The target is the phage tail assembly chaperone of Ligilactobacillus acidipiscis.

Target sequence: MKIKVEQFKKTPFEVKASNKNVTAAYELQLNFAKVSQKMEQEDIDPMDIMQLNLDTTNHVIQFVCDILKLNDKQKDILEDMETQETTELATRISMRLMGMSEAEIASANEDKNGEEESPKK

Starting nanobody, numbered sequentially along the chain: EVQLAESGGGLVEPGGSLRLSCAASGRVENIVVIGWGRQAPGKQRELVATITRGGILRYVDSVKGRFTISRDNAKNTVYLQMNSLKPEDTAVYYCNARYSVQLFIYGMSWGQGTQVTVSS

Here is the predicted structure of the unmutated complex.
Amino acid sequence: MKIKVEQFKKTPFEVKASNKNVTAAYELQLNFAKVSQKMEQEDIDPMDIMQLNLDTTNHVIQFVCDILKLNDKQKDILEDMETQETTELATRISMRLMGMSEAEIASANEDKNGEEESPKK
Amino acid sequence: EVQLAESGGGLVEPGGSLRLSCAASGRVENIVVIGWGRQAPGKQRELVATITRGGILRYVDSVKGRFTISRDNAKNTVYLQMNSLKPEDTAVYYCNARYSVQLFIYGMSWGQGTQVTVSS
């Protein structure tokens, strides 16, 4: 599949929906769900929150590097990106690997900043 | 990003009642869980009662049936109704919120606390 990330280059990245890449996409999404669940259901202290935030940030960066096979210059660009941009990029890439179109992903992003579809429904 | 202000603490006799209020301000739309913790002298702080964004209530066993958490979303205010108070409920009560800072990154705020003393 082709994934365009203009921050790194003008031409799209060629990304194979291999078992390795699809597995990494599900693992990223599963980690996001586990973190969200911990925030709602467990008694968690500030140090645990900081550790979860650090682990999530590192996982997101590593995922983008691995999937896009970034060279050293592109890794430097990624390291200098704002954390929110990097997380949004990783989310988009993982959703594409899981079979969503760019149009479907754009629809899903309408609820960013906590505008919610009720998860109870 | 989320600020919390408690009120309603005081001195009360055993068996009495108090109602605590917590006004939330700032980016209140980002709150995932809000509620109350307490810290008694010489003890670790513990969560007492919480309410999730979706309305799920949780209480520690020692207060079940005596304490009720409720929320007024129009006022961004959370209440703790404390009935049948016991000397062991004596503590500083803190409002607590867990909130989203950004996608999948979280923070926590505690209020300044309000003293509740249950004594003859």

Every structure and effect on binding described here is a computed prediction, not a measurement.

Round 1 introduces E29P/V33L/L103F, and predicted affinity decreases. In the starting nanobody, V33 of CDR1 rests against target E40, L103 of CDR3 rests against target T87, and E29 has no steady partner. Both contacting side chains grow, which may crowd the interface, but the mutant cannot be placed reliably and no single mutation can be blamed. The starting design remains the parent sequence.

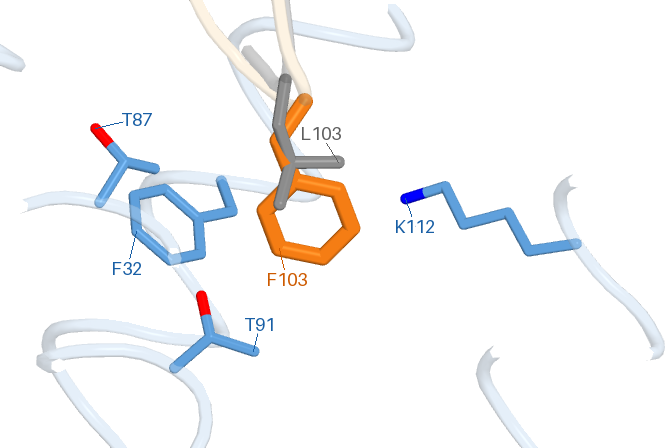
L103F beside target F32, T87, T91 and K112, with the old side chain in gray, the new one in orange and target residues in blue. Only one of the repeated predictions is pictured each time, with dashes for its possible hydrogen bonds; the text follows the consensus of the predictions, so the two can differ.

Round 2 makes R53Y in CDR2, leaving predicted affinity about the same. Neither arginine nor tyrosine engages the target steadily, which probably explains why trading a charge for a ring matters so little. The mutation is not kept.

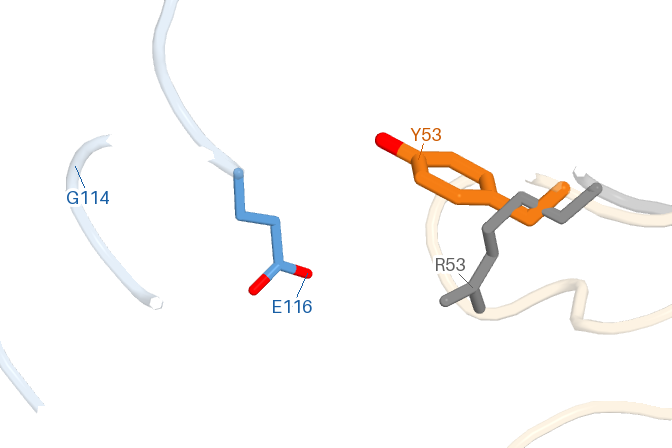
R53Y with target G114 and E116.

In round 3, L103P/M108E is predicted to bind better and becomes the parent sequence. Proline only grazes target T87, where leucine packed, and glutamate keeps methionine's contact with target I49 but not with P46. Nanobody R98, already hydrogen bonded to the backbone of target M39, now packs against that residue too. Proline may stiffen CDR3, and glutamate may suit a partly exposed site, but their contributions are not separated.

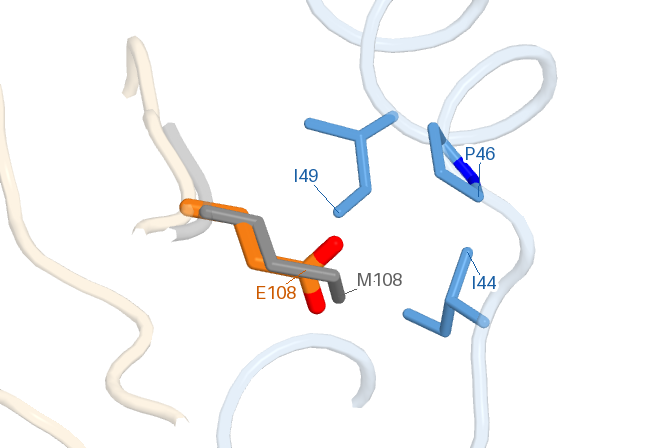
M108E near target I44, P46 and I49.

Round 4 tests V101I, with little change in predicted affinity. This CDR3 position has no steady partner before or after gaining a carbon. Nanobody V32 settles against target E40 without evident benefit, and the parent sequence stays.

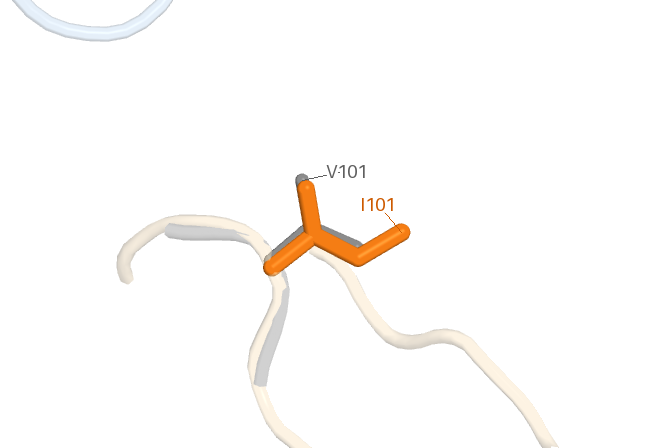
V101I, with no target residue close enough to draw.

With V32F/R58T/P103F in round 5, predicted affinity decreases sharply. In the parent sequence, V32 brushes target M39 and E40, P103 brushes target T87, and R58 hydrogen bonds to the backbone of target Q41. The two rings may not fit, and threonine may be too short for that bond, but no dependable complex is available to tell. The set is discarded.

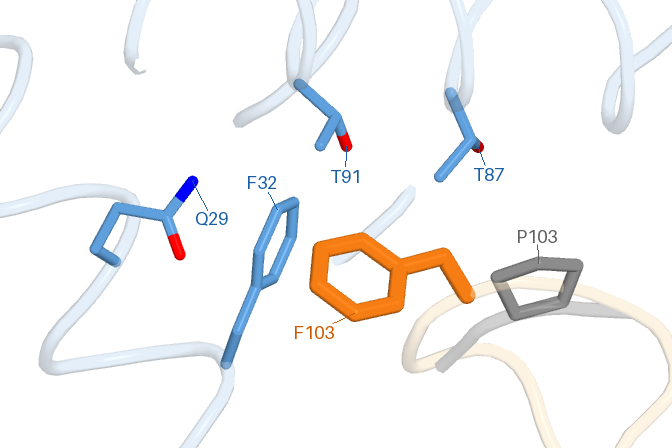
P103F among target Q29, F32, T87 and T91.

Round 6 makes F104L, which is predicted to bind far worse and is dropped. Leucine still touches target F32, as phenylalanine did, but neighboring nanobody I105 loses its packing against target T56. A branched side chain in place of a flat ring may shift the loop, so preserving hydrophobicity need not preserve fit.

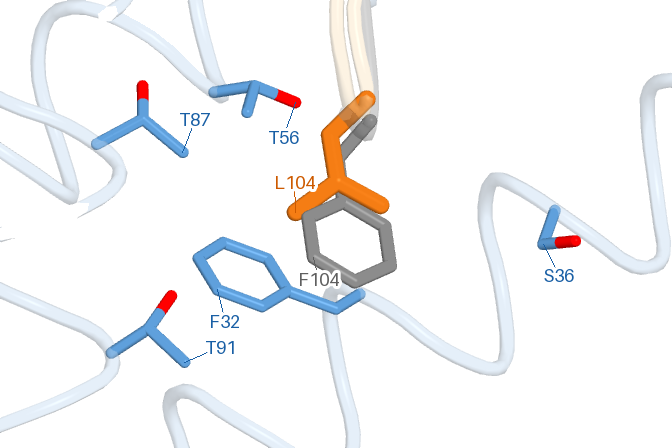
F104L with target F32, S36, T56, T87 and T91.

Round 7 combines R98H/F104V/I105N, and predicted affinity decreases steeply. The parent's R98 hydrogen bonds to the backbone of target M39 and E42, F104 meets target F32, and I105 lies against target N53 and T56. Histidine lacks arginine's reach, valine removes a ring, and asparagine makes a nonpolar site polar. Any of these could explain why the mutant finds no convincing placement, and none is retained.

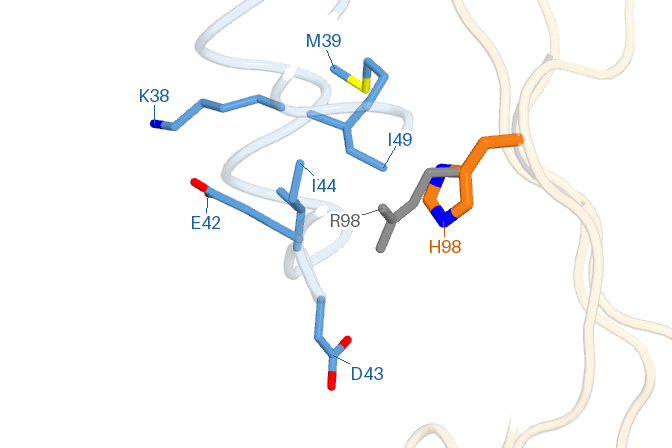
R98H laid onto the earlier design's pose, with target K38, M39, E42, D43, I44 and I49.

In round 8, V32L/R58W/Y106F is predicted to bind much worse and is set aside. Nanobody Y106 packs against target V35 and M39, hydrogen bonds to target S36, and makes a backbone hydrogen bond with target N53. Phenylalanine lacks the hydroxyl needed for the S36 bond. However, tryptophan may also cost R58's bond to target Q41, leucine adds bulk in CDR1, and the geometry is too uncertain to distinguish these causes.

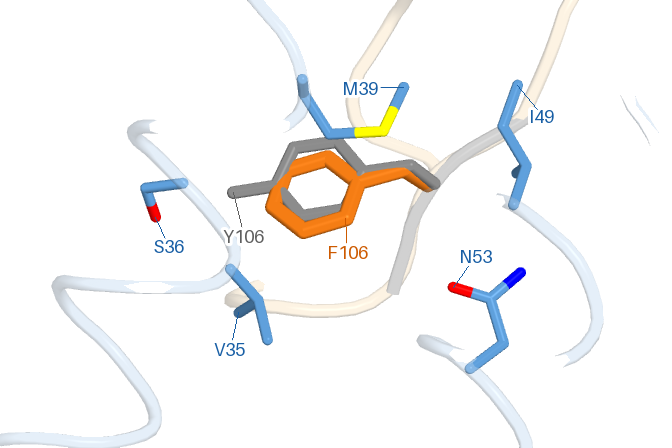
Y106F beside target V35, S36, M39, I49 and N53.

Round 9 tests Y106T alone, giving a large decrease in predicted affinity. Threonine has a hydroxyl, but is probably too short to reach target S36 while covering V35 and M39. No reliable binding mode remains, and tyrosine stays.

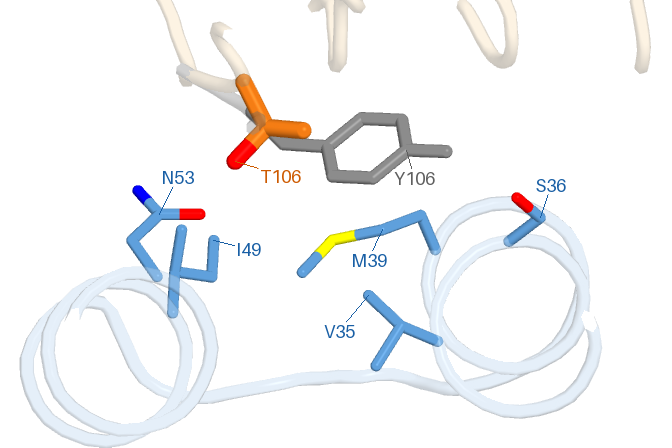
Y106T overlaid on the earlier design's pose, with target V35, S36, M39, I49 and N53.

Round 10 makes I105S, and the nanobody is predicted to bind far worse. Isoleucine lies against target N53 and T56, whereas the serine mutant cannot be positioned with confidence. Although those target residues are polar, their carbon atoms offer a packing surface that small, polar serine presumably cannot cover. Isoleucine is retained.

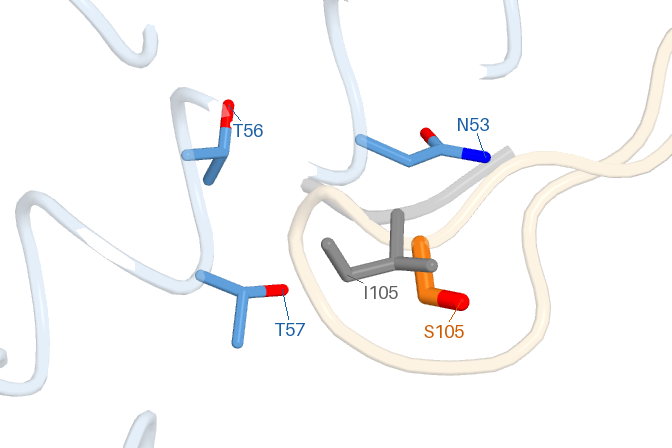
I105S laid onto the earlier design's pose, near target N53, T56 and T57.

With R58K/I105Y/Y106P in round 11, predicted affinity decreases greatly. Proline removes the ring and hydroxyl that meet target V35, S36 and M39, along with a backbone NH. Tyrosine adds bulk where I105 meets target N53 and T56, and lysine may not reproduce the bond to target Q41. With no trustworthy complex, these remain possible causes, and the parent sequence stands.

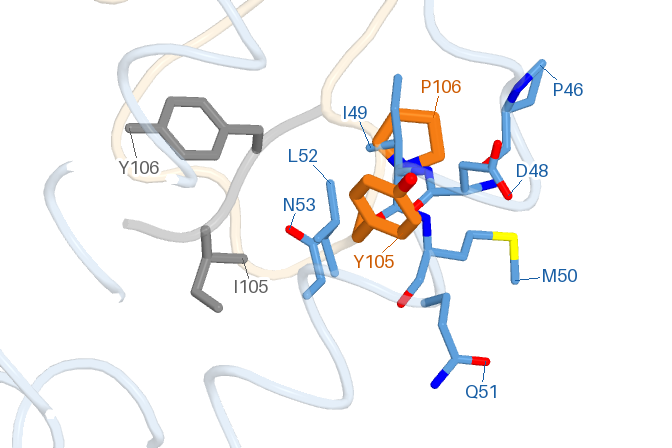
Y106P and I105Y superimposed on the earlier design's pose, with target P46, D48, I49, M50, Q51, L52 and N53.

Round 12 introduces Q102P, which is predicted to bind much worse and is rejected. Glutamine packs against target T83 and Q84 and hydrogen bonds to the latter's backbone. Proline cannot donate that bond and restricts the loop, and either effect could explain the loss of a well-defined complex.

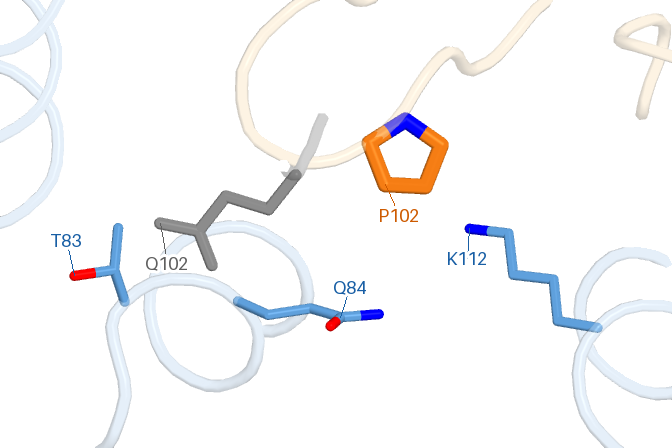
Q102P near target T83, Q84 and K112.

In round 13, F104Y/I105G/E108D brings a steep decrease in predicted affinity. The original residues touch target F32, N53 and T56, and I49, while the mutant's contacts are uncertain. Removing the I105 side chain is a plausible cause given round 10, though it is not isolated here. Nothing is carried forward.

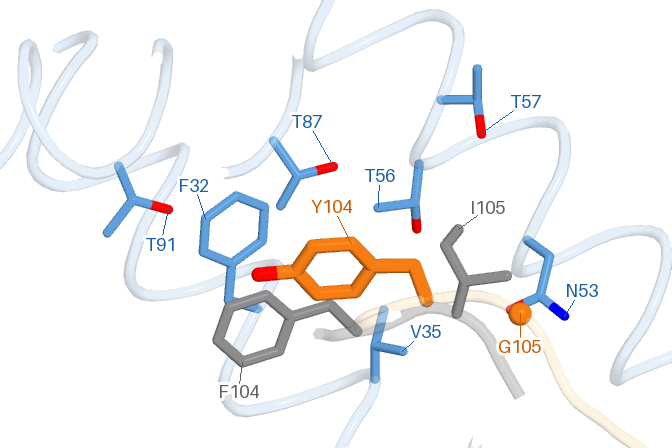
F104Y and I105G with target F32, V35, N53, T56, T57, T87 and T91.

Round 14 makes F104G, and predicted affinity increases, giving a new parent sequence. The ring's contact with target F32 gives way to a backbone hydrogen bond with target T56, and nanobody P103 now packs against target F32 and T87. Farther away, nanobody V32 meets target E40, while R58 bonds to that glutamate's backbone and leans on target Q41. Unlike leucine, glycine may give the loop the room and flexibility to bring its backbone up to the helix.

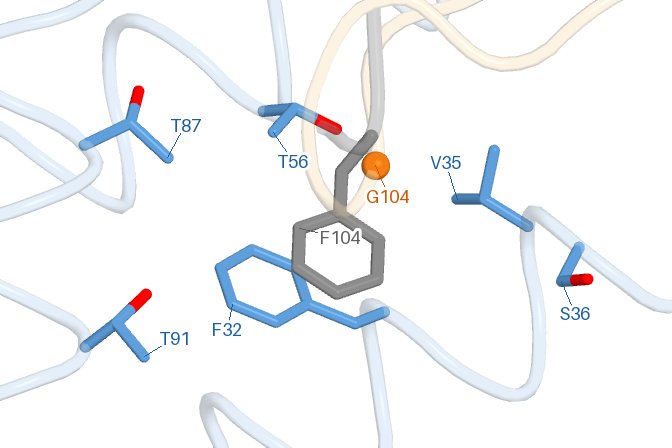
F104G among target F32, V35, S36, T56, T87 and T91.

Round 15 tests P103F, which is predicted to bind worse. Phenylalanine keeps proline's contact with target F32 but not T87, and nanobody G104 loses its bond to target T56. The ring appears to displace the neighboring backbone, and proline stays.

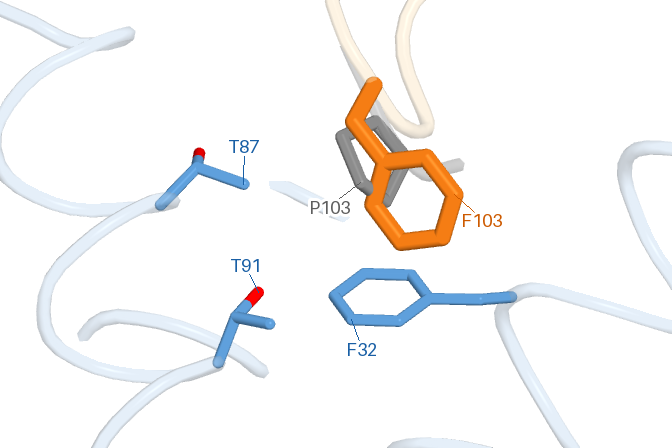
P103F beside target F32, T87 and T91.

In round 16, P103L leaves predicted affinity essentially unchanged. Leucine touches both target F32 and T87, as proline does, and nanobody R58 loses its bond to target E40 at no clear cost. Proline's rigidity therefore seems dispensable in this background, though the parent sequence is kept.

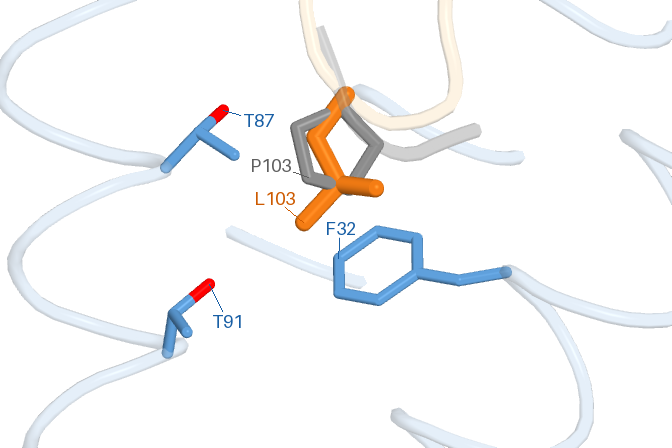
P103L beside target F32, T87 and T91.

Round 17 introduces G104Y, and predicted affinity decreases. The ring reaches target F32, but the backbone bond to target T56 disappears. Nanobody P103 also loses target F32, and V32 and R58 lose their contacts with target E40. This largely undoes round 14, supporting the inference that a close backbone approach is worth more here than aromatic packing. Glycine remains.

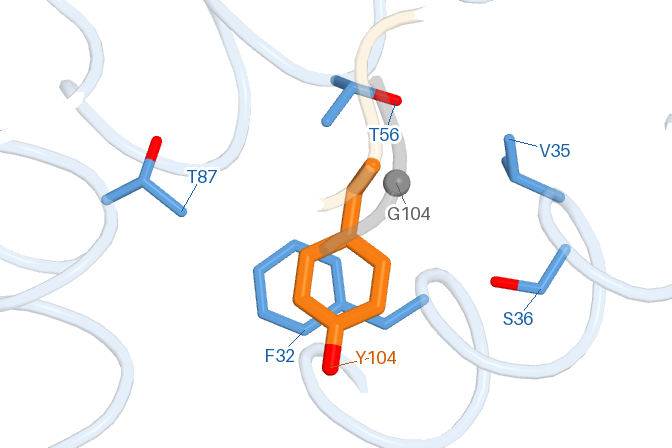
G104Y with target F32, V35, S36, T56 and T87.

In round 18, T52S/V101I/G107A is predicted to bind better and is adopted. Serine, like threonine, only skims target E40, and nanobody positions 101 and 107 still lack steady partners, so their own contacts do not explain the gain. Elsewhere, nanobody G54 gains a backbone hydrogen bond to target E40 as R58 loses its bond there, V32 moves from target E40 to M39, and R98 gains target I49. The loops may have settled differently, but no single mutation can be credited.

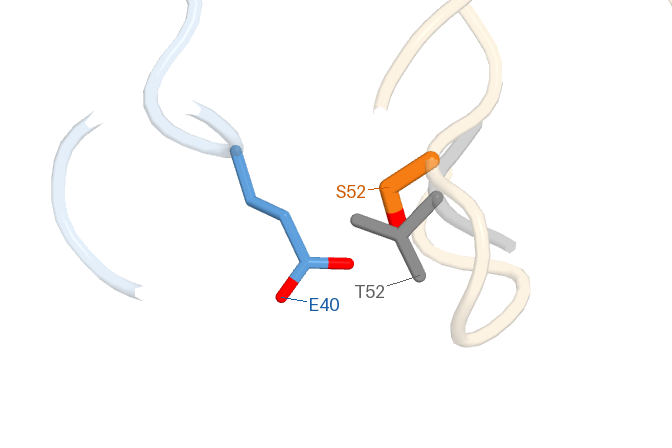
T52S near target E40.

The best design is that of round 18, which carries T52S/V101I/L103P/F104G/G107A/M108E and is predicted to bind far better than the starting nanobody.

Final sequence: EVQLAESGGGLVEPGGSLRLSCAASGRVENIVVIGWGRQAPGKQRELVATISRGGILRYVDSVKGRFTISRDNAKNTVYLQMNSLKPEDTAVYYCNARYSIQPGIYAESWGQGTQVTVSS

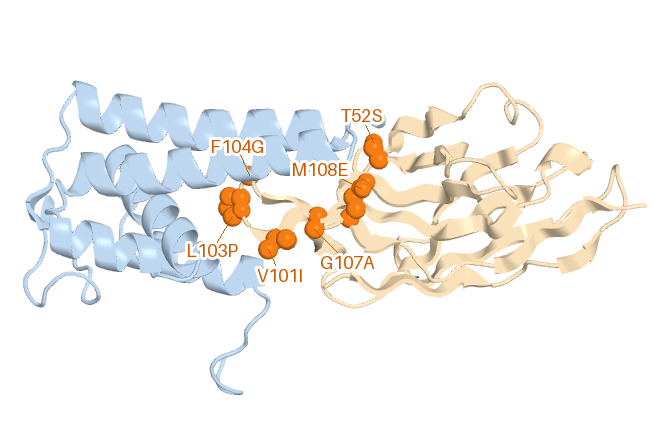
The whole final complex, with the target in pale blue, the nanobody in pale orange and side chains that differ from the start as orange spheres.

Against this largely helical site, the predictions favor an interface carried by CDR3. Single mutations support glutamine at 102, which finally hydrogen bonds to target T83 and T87; a substantial nonpolar side chain at 105, against target N53 and T56; and tyrosine at 106, covering target V35 and M39 while bonding to S36. Position 103 accepts proline or leucine against target F32 and T87, and 104 does best as glycine, with its backbone bonded to target T56.

Less directly tested are nanobody R98, which reaches the backbone of target M39 and I44, and E108, which rests on target I49. Nanobody V32 and G54 add support at target M39 and E40. The predictions disfavor phenylalanine at 103, bulky side chains at 104, proline at 102, and small polar replacements at 105 or 106.